Engineer: The target is an Mce-associated membrane protein from Intrasporangiaceae.

Target sequence: MVSRYYRDSVQGLYDPAKTNPSFFEASSIGSALVDNVNALNAAKAQKARLTGETKLKSVQHVDTDLAKDLKASPPTVPVVTFLVCYDVTGVNVLDRSGKSIVPTSRKATGLRLLGVVNYEYPSPDGWRVAYVQPKADKC

Starting minibinder: MEEIKRYIFSGENGLRELEAALNEVIHQALKKGAKFIEAEVLDEEDKQIRIVIFEKKGKITTYIFELKK

The two are predicted to dock like this:
Amino acid sequence: MVSRYYRDSVQGLYDPAKTNPSFFEASSIGSALVDNVNALNAAKAQKARLTGETKLKSVQHVDTDLAKDLKASPPTVPVVTFLVCYDVTGVNVLDRSGKSIVPTSRKATGLRLLGVVNYEYPSPDGWRVAYVQPKADKC
Amino acid sequence: MEEIKRYIFSGENGLRELEAALNEVIHQALKKGAKFIEAEVLDEEDKQIRIVIFEKKGKITTYIFELKK
């Protein structure tokens, strides 16, 4: 799921005008889904598009908690947590004229903690990235 | 036909509670066959707002999640 989430987050912005917000439902839920749609809306507003791919330099398993209690407050949902080193060097942001608008201040790599949840556990098709917490501006 | 539901979160655990509620709302809406239409994030001086919008059988339901800073 981690790889699909990063792929979808870029691919969904290749042609923002044609991307439906529901495109991101296959790999994200919660805050991660909202963040993907917010980025899509920003790309539409700027008439910008992405090219390339985010590269995953490492994906480290941090924790697994399979407790499921959908009646709890807040609900307890199975979660697997990963520490991800990503590299966006190969990702470009183009304006309407095809000119790169990537800021010179953009960090090439970063370290993030991803929470991957499954409301349909133990179904393997139920995993979605629910939250992404920045940890460092470099790996 | 439109409906707005607002949830306000604050304090030490406010972010965790907001994220859990947002996950649950999205999960339940999709499970019940609602179509996810739109989302937005607004970051104001005193609060962060997350919005999700669903449609089902012509009814629009907007969920607003506010986190007081």
């Amino acid at each position: 799921m981690v790889s699909r989430y990063y792929r979808d987050s870029v691919q969904g912005l290749y042609d923002p005008a044609k991307t439906n917000p529901s495109f991101f439902e296959a790999s994200s839920i919660g805050s991660a889904l909202v963040d993907n749609v917010n980025a899509l809306n920003a790309a539409k507003a700027q008439k910008a598009r992405l090219t390339g791919e985010t590269k995953l330099k490492s994906v480290q398993h941090v924790d697994t908690d399979l407790a499921k209690d959908l009646k709890a407050s807040p609900p307890t949902v199975p979660v697997v947590t990963f520490l991800v080193c990503y590299d966006v060097t190969g990702v470009n942001v183009l304006d309407r004229s095809g000119k790169s608008i990537v800021p010179t201040s953009r960090k090439a790599t970063g370290l993030r903690l991803l929470g991957v949840v499954n409301y349909e556990y133990p179904s393997p098709d139920g995993w979605r990235v629910a939250y992404v917490q920045p940890k460092a501006d470099k790996c | 036909m439109e409906e707005i539901k607002r949830y306000i979160f604050s304090g030490e655990n406010g972010l965790r509670e907001l994220e859990a509620a947002l996950n649950e709302v999205i999960h339940q809406a999709l499970k019940k066959g609602a179509k996810f239409i739109e989302a937005e994030v607004l970051d104001e001086e005193d609060k962060q707002i997350r919005i999700v919008i669903f449609e089902k059988k012509g009814k629009i339901t907007t969920y607003i999640f506010e986190l007081k800073k």

Analyst: All structures and binding outcomes here are computed predictions, not measurements.

Engineer: Say whether the binder mutations Leu22Val+Phe36Met+Glu38Ala raise predicted binding. Helix residue Leu22 rests on target Gly30 and Val34. On a strand, Phe36 covers target Pro21, Glu25, Leu33 and Val37, and Glu38 hydrogen-bonds to target Asn41.

Analyst: They don't; predicted binding is flat, so the starting design remains the baseline. Val22 and Ala38 only graze the target, and Met36 keeps just target Leu33 and Val37. Binder Val52 now meets target Val34, which may offset some of the loss.

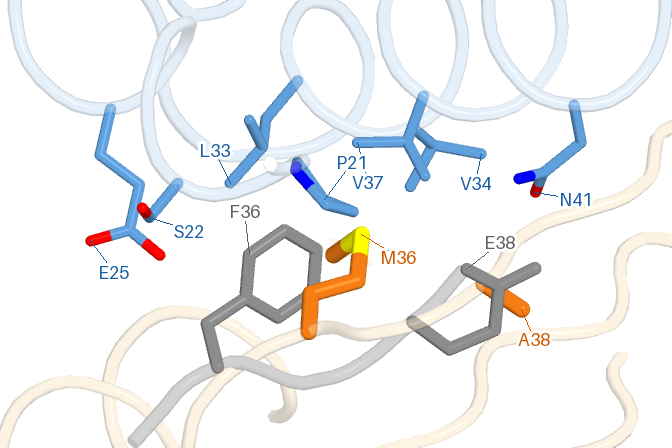
Phe36Met and Glu38Ala near target Pro21, Leu33, Val37 and Asn41, with old side chains gray, new ones orange and target residues blue. These views use one predicted model apiece and draw its polar contacts as dashes; only those that persist from model to model count as bonds in the text.

Engineer: His27, on the binder helix, lies against target Tyr119. Is the His27Leu variant predicted to bind less well than the baseline?

Analyst: Yes, far less well in the prediction. No reliable pose emerges, so there are no new contacts to read. Leucine may be a poor substitute for a flat ring beside tyrosine.

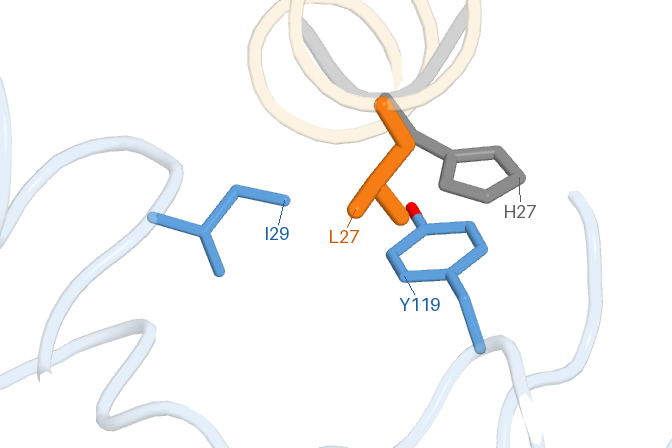
His27Leu laid onto the earlier design's pose, with target Ile29 and Tyr119.

Engineer: Is His27Met, at that same contact with target Tyr119, expected to be a stronger binder?

Analyst: No, it is predicted to be much weaker, again without a dependable pose. Hydrophobic bulk alone seems insufficient, even when flexible.

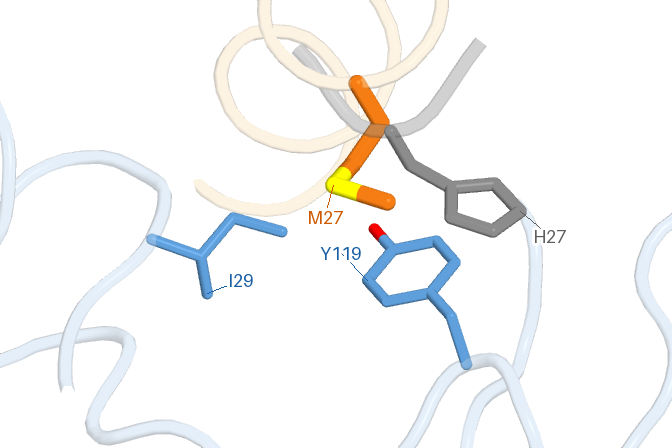
His27Met with target Ile29 and Tyr119.

Engineer: True or false: His27Tyr+Leu30Lys would outperform the baseline. Besides His27 on target Tyr119, this changes Leu30, a helical turn away and against target Glu25.

Analyst: True, it is predicted to, and it becomes the baseline. Tyr27 keeps a ring on target Tyr119, while Lys30 both lies against target Glu25 and forms a salt bridge with it. A positive charge plausibly suits that acid better than leucine does, but the two mutations cannot be credited separately.

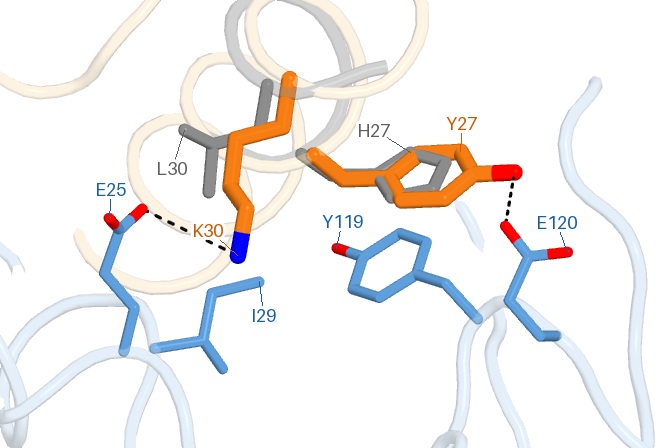
His27Tyr and Leu30Lys with target Glu25, Ile29, Tyr119 and Glu120.

Engineer: Can you check whether Tyr27Met, replacing that ring on target Tyr119, is predicted to give the target a stronger partner?

Analyst: No, a far weaker one is expected. Met27 reaches target Ile29 and Tyr119, but binder Ile26 loses target Leu33. With histidine and tyrosine accepted and leucine and methionine costly, I infer that this position needs an aromatic ring.

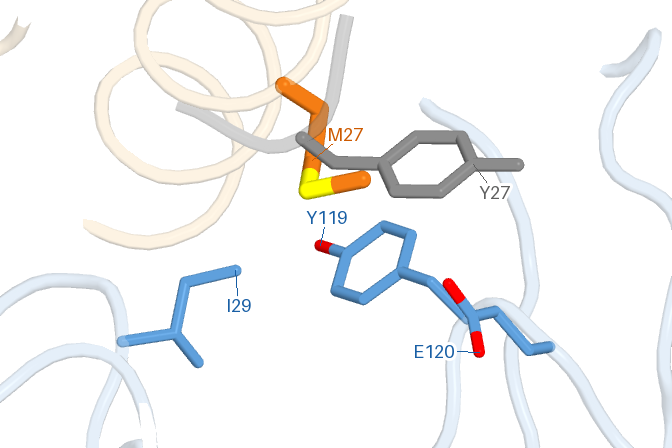
Tyr27Met with target Ile29, Tyr119 and Glu120.

Engineer: Report the expected outcome of Ile26Met. This helix residue sits on target Ile29, Gly30 and Leu33.

Analyst: Predicted binding is likely improved, and this is the new baseline. Met26 keeps target Gly30 and Leu33 but gives up Ile29, while binder Leu22 gains target Ser31. An unbranched side chain may let the helix settle better, though the contacts alone don't explain the gain.

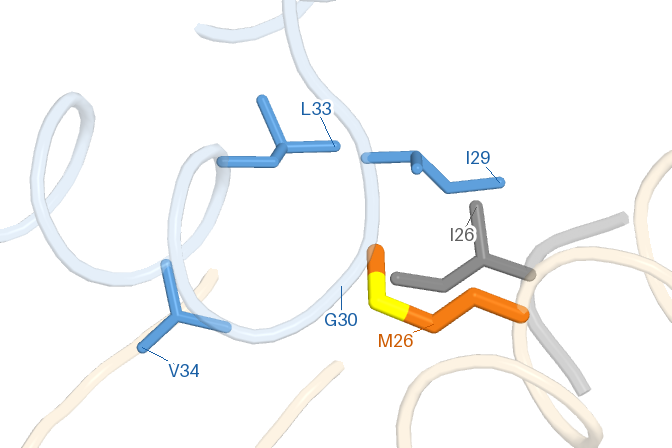
Ile26Met with target Ile29, Gly30, Leu33 and Val34.

Engineer: Say whether Ala20Lys+Glu24Pro+Phe36Ile raises computed binding. In the helix, Ala20 brushes target Tyr131 and Glu24 rests on target Pro75. Phe36 still covers target Pro21, Glu25, Leu33 and Val37.

Analyst: It doesn't; it lowers predicted binding sharply. Lys20 meets target Pro74, Pro24 stays on target Pro75, and Ile36 shifts from target Val37 toward Ser22. Binder Lys30 loses its salt bridge and approaches the like-charged target Arg128. Proline may distort the helix, but no single mutation can be blamed.

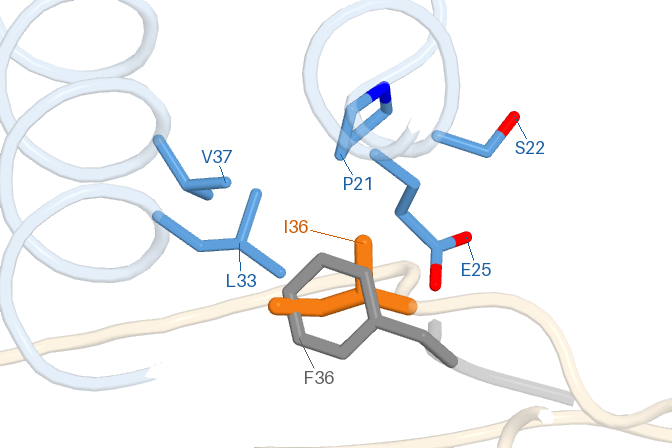
Phe36Ile with target Pro21, Ser22, Glu25, Leu33 and Val37.

Engineer: Is Asn23Ala+Met26Ile expected to bind less well than the baseline? Helix residue Asn23 hydrogen-bonds to target Tyr131 and the backbone of target Ser31, while Met26 sits on target Gly30 and Leu33.

Analyst: Yes, predicted binding falls steeply, and no pose can be trusted. Alanine cannot make those side-chain hydrogen bonds, and Ile26 undoes the previous gain, so the combination may leave the helix poorly anchored.

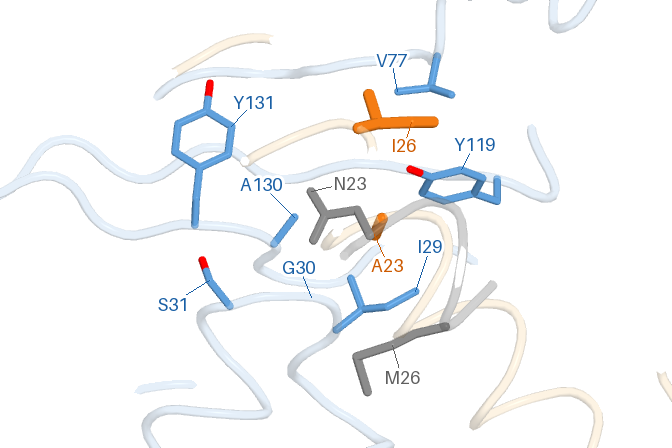
Asn23Ala and Met26Ile with target Ile29, Gly30, Ser31, Tyr119 and Tyr131.

Engineer: Is Glu24Phe predicted to be a stronger binder? Glu24 currently leans on target Pro75.

Analyst: No, it is modelled to bind about as well, so the baseline stands. Phe24 adds target Leu70 and a backbone hydrogen bond to target Tyr119. However, binder Lys30 moves near target Arg128, and that repulsion could cancel the benefit.

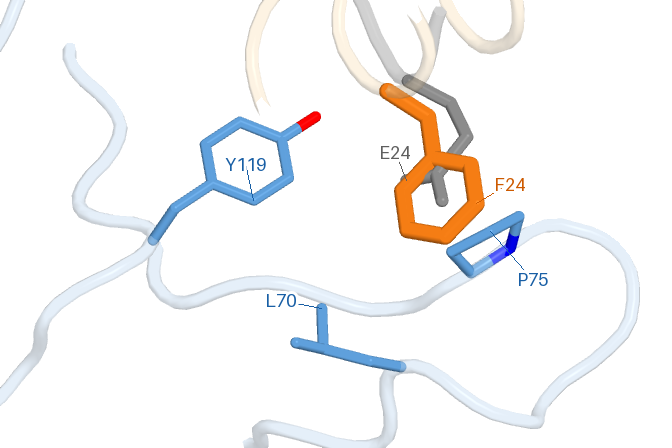
Glu24Phe with target Leu70, Pro75 and Tyr119.

Engineer: True or false: Asn23Ala+Phe36Leu+Arg50Asn would outperform the baseline. Asn23 bonds to target Ser31 and Tyr131, Phe36 spans target Pro21, Glu25, Leu33 and Val37, and strand residue Arg50 skims target Ser31.

Analyst: True, by the prediction, and all three carry forward. Ala23 nestles against target Ile29 and Tyr119, Leu36 keeps target Pro21 and Leu33, and Asn50 grazes target Val34. Binder Ala20 gains target Pro74, and binder Tyr27 gains target Glu120, suggesting that the helix reseats. No mutation is isolated, but the hydrogen bonds of Asn23 are evidently dispensable in this setting.

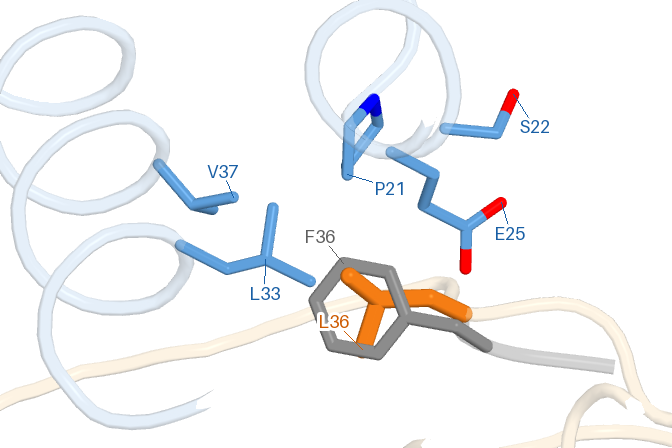
Phe36Leu with target Pro21, Ser22, Glu25, Leu33 and Val37.

Engineer: Check whether Glu24Phe is expected to give the target a stronger partner on this baseline. Glu24 now touches target Pro75 and Tyr119, with a backbone hydrogen bond to the latter.

Analyst: Yes, a stronger one is predicted, and it becomes the baseline. Phe24 keeps those contacts and adds target Leu70, while binder Met26 trades target Ile29 for Val34. The ring probably suits this nonpolar patch better than an acid. Unlike before, it also packs against target Tyr119, and no new repulsion appears, which may explain the different outcome.

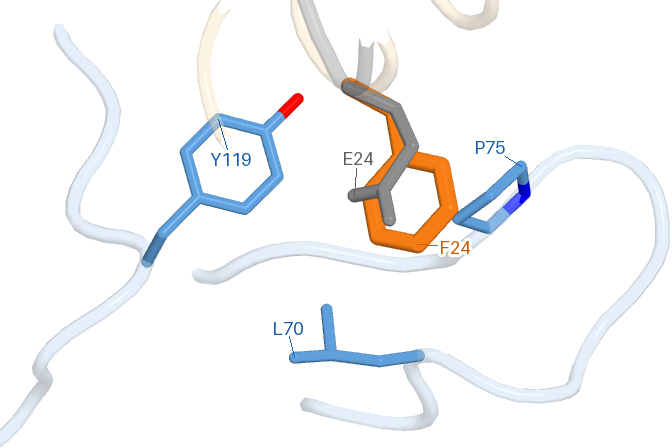
Glu24Phe with target Leu70, Pro75 and Tyr119.

Engineer: Report the expected outcome of Met26Ile, with Met26 now on target Gly30, Leu33 and Val34.

Analyst: Modelled binding is likely comparable, so Met26 stays. Ile26 exchanges target Val34 for Ile29, apparently an even trade. Methionine's earlier advantage seems to depend on its surroundings.

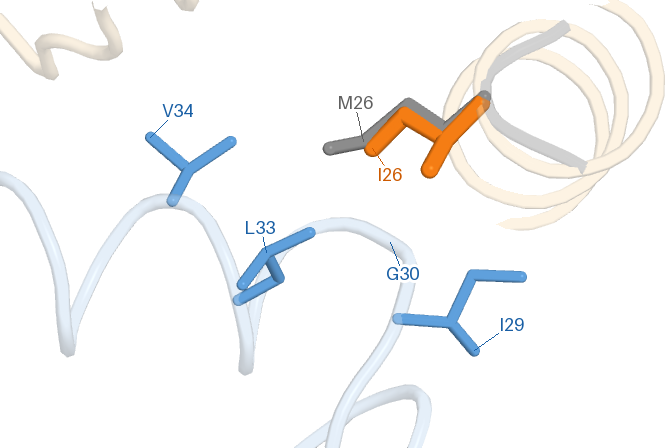
Met26Ile with target Ile29, Gly30, Leu33 and Val34.

Engineer: Say whether Glu2Lys raises predicted binding. Glu2 is on the binder's first strand and has no stable contact with the target.

Analyst: It doesn't; computed binding is flat, and the baseline is unchanged. Lys2 makes no lasting contact either, so the charge reversal is probably too remote to matter.

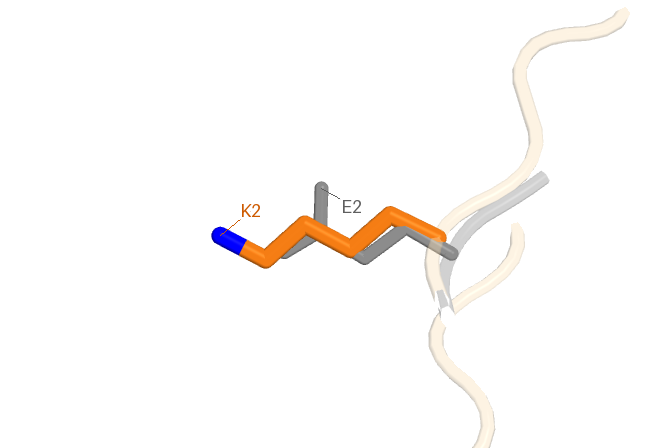
Glu2Lys, with no target residue close enough to be drawn.

Engineer: Is Phe24Leu+Val52Leu predicted to bind less well than the baseline? Phe24 covers target Leu70, Pro75 and Tyr119, and strand residue Val52 just reaches target Val34.

Analyst: Yes, less well, as modelled. Leu24 keeps target Pro75 and Tyr119 but misses Leu70, and Leu52 remains marginal. Binder Leu22 and Met26 both lose target Val34. The shorter reach at position 24 is a plausible cause, though Val52Leu may contribute.

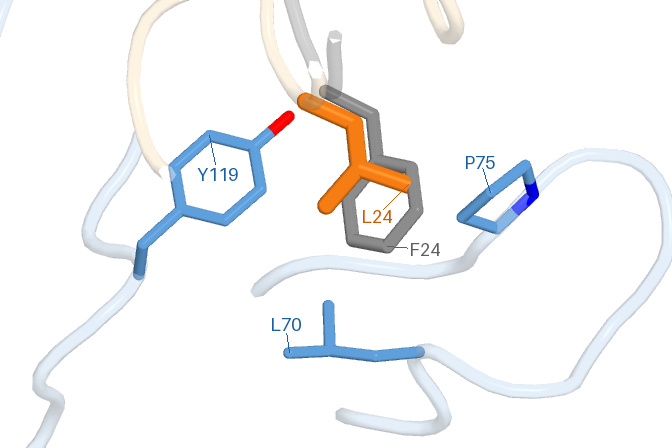
Phe24Leu with target Leu70, Pro75 and Tyr119.

Engineer: Is Ile8Tyr+Met26Ile+Ile53Thr modelled as a stronger binder? Strand residues Ile8 and Ile53 have no persistent target contacts, and Met26 lies on target Gly30, Leu33 and Val34.

Analyst: No, it is expected to bind about as well and isn't kept. Tyr8 and Thr53 stay out of the interface, and Ile26 again swaps target Val34 for Ile29. Binder Leu36 picks up target Glu25 without evident benefit.

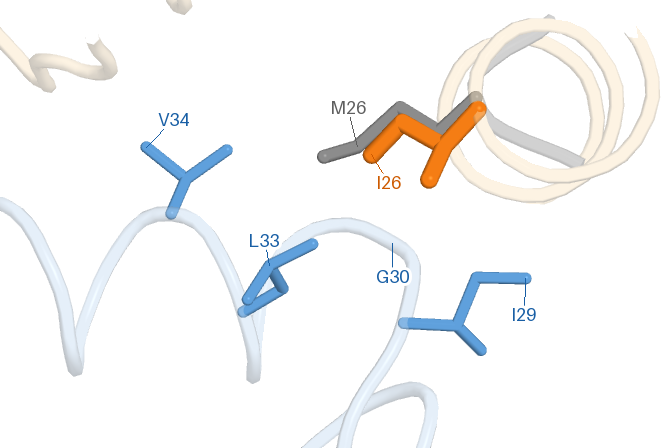
Met26Ile with target Ile29, Gly30, Leu33 and Val34.

Engineer: True or false: Ala23Val would outperform the baseline. Ala23 sits against target Tyr119.

Analyst: False, it is predicted to underperform. Val23 adds target Ile29, but binder Phe24 loses target Leu70, binder Leu22 and Met26 lose target Val34, and binder Lys30 nears target Arg128. The branched side chain probably nudges the helix out of position, costing more than it adds.

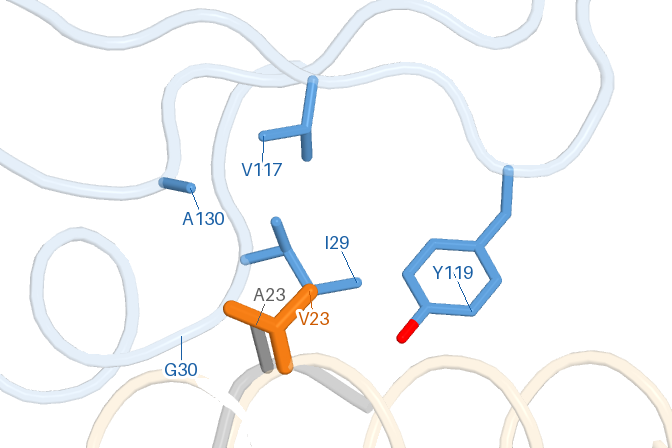
Ala23Val with target Ile29, Gly30, Val117, Tyr119 and Ala130.

Engineer: Check whether Glu38Tyr is expected to give the target a stronger partner. Glu38 hydrogen-bonds to target Asn41.

Analyst: No, an equivalent one is predicted, and the baseline holds. Tyr38 loses the hydrogen bond and only skims target Pro21, Val37 and Asn41. Together with the tie for the variant containing Ala38, this suggests that the bond is not essential.

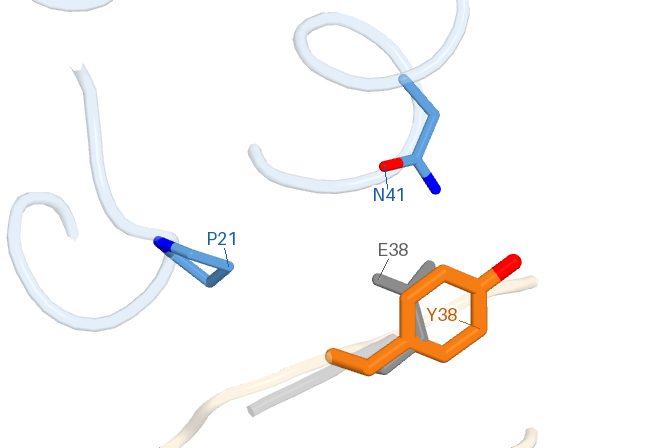
Glu38Tyr with target Pro21 and Asn41.

Engineer: Which design is best overall?

Analyst: The one carrying Asn23Ala+Glu24Phe+Ile26Met+His27Tyr+Leu30Lys+Phe36Leu+Arg50Asn. It is predicted to bind far better than the starting design, with a confidently modelled interface.

Final sequence: MEEIKRYIFSGENGLRELEAALAFVMYQAKKKGAKLIEAEVLDEEDKQINIVIFEKKGKITTYIFELKK

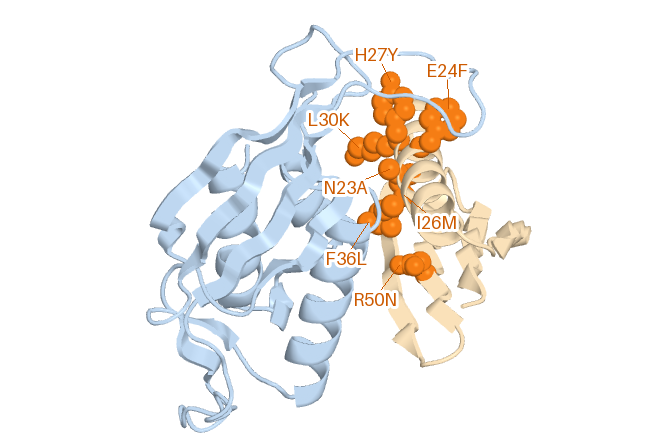
The whole final complex, with the target pale blue, the binder pale orange and the side chains that differ from the start as orange spheres.

Engineer: What does this target want from a binder?

Analyst: The predictions favor a helix that presents two aromatic rings around target Tyr119. Binder Tyr27 lies against it and hydrogen-bonds to target Glu120, while binder Phe24 extends to target Leu70 and Pro75. At binder position 23, alanine is preferred to valine. Position 26 takes methionine or, in the final setting, isoleucine, which joins binder Leu22 in covering the surface around target Gly30, Leu33 and Val34. Binder Lys30 supplies a positive partner for target Glu25.

On the neighbouring strand, binder Leu36 provides nonpolar packing on target Pro21 and Leu33. Binder Ala39 and Val41, never varied, cover target Val34, Val37 and Asn38. Binder position 38 is permissive, and the mutations outside the interface bring no predicted gain.

The predictions argue against leucine or methionine at binder position 27 and valine at 23. Less certainly, because they come with other mutations, they also disfavor proline or leucine at 24.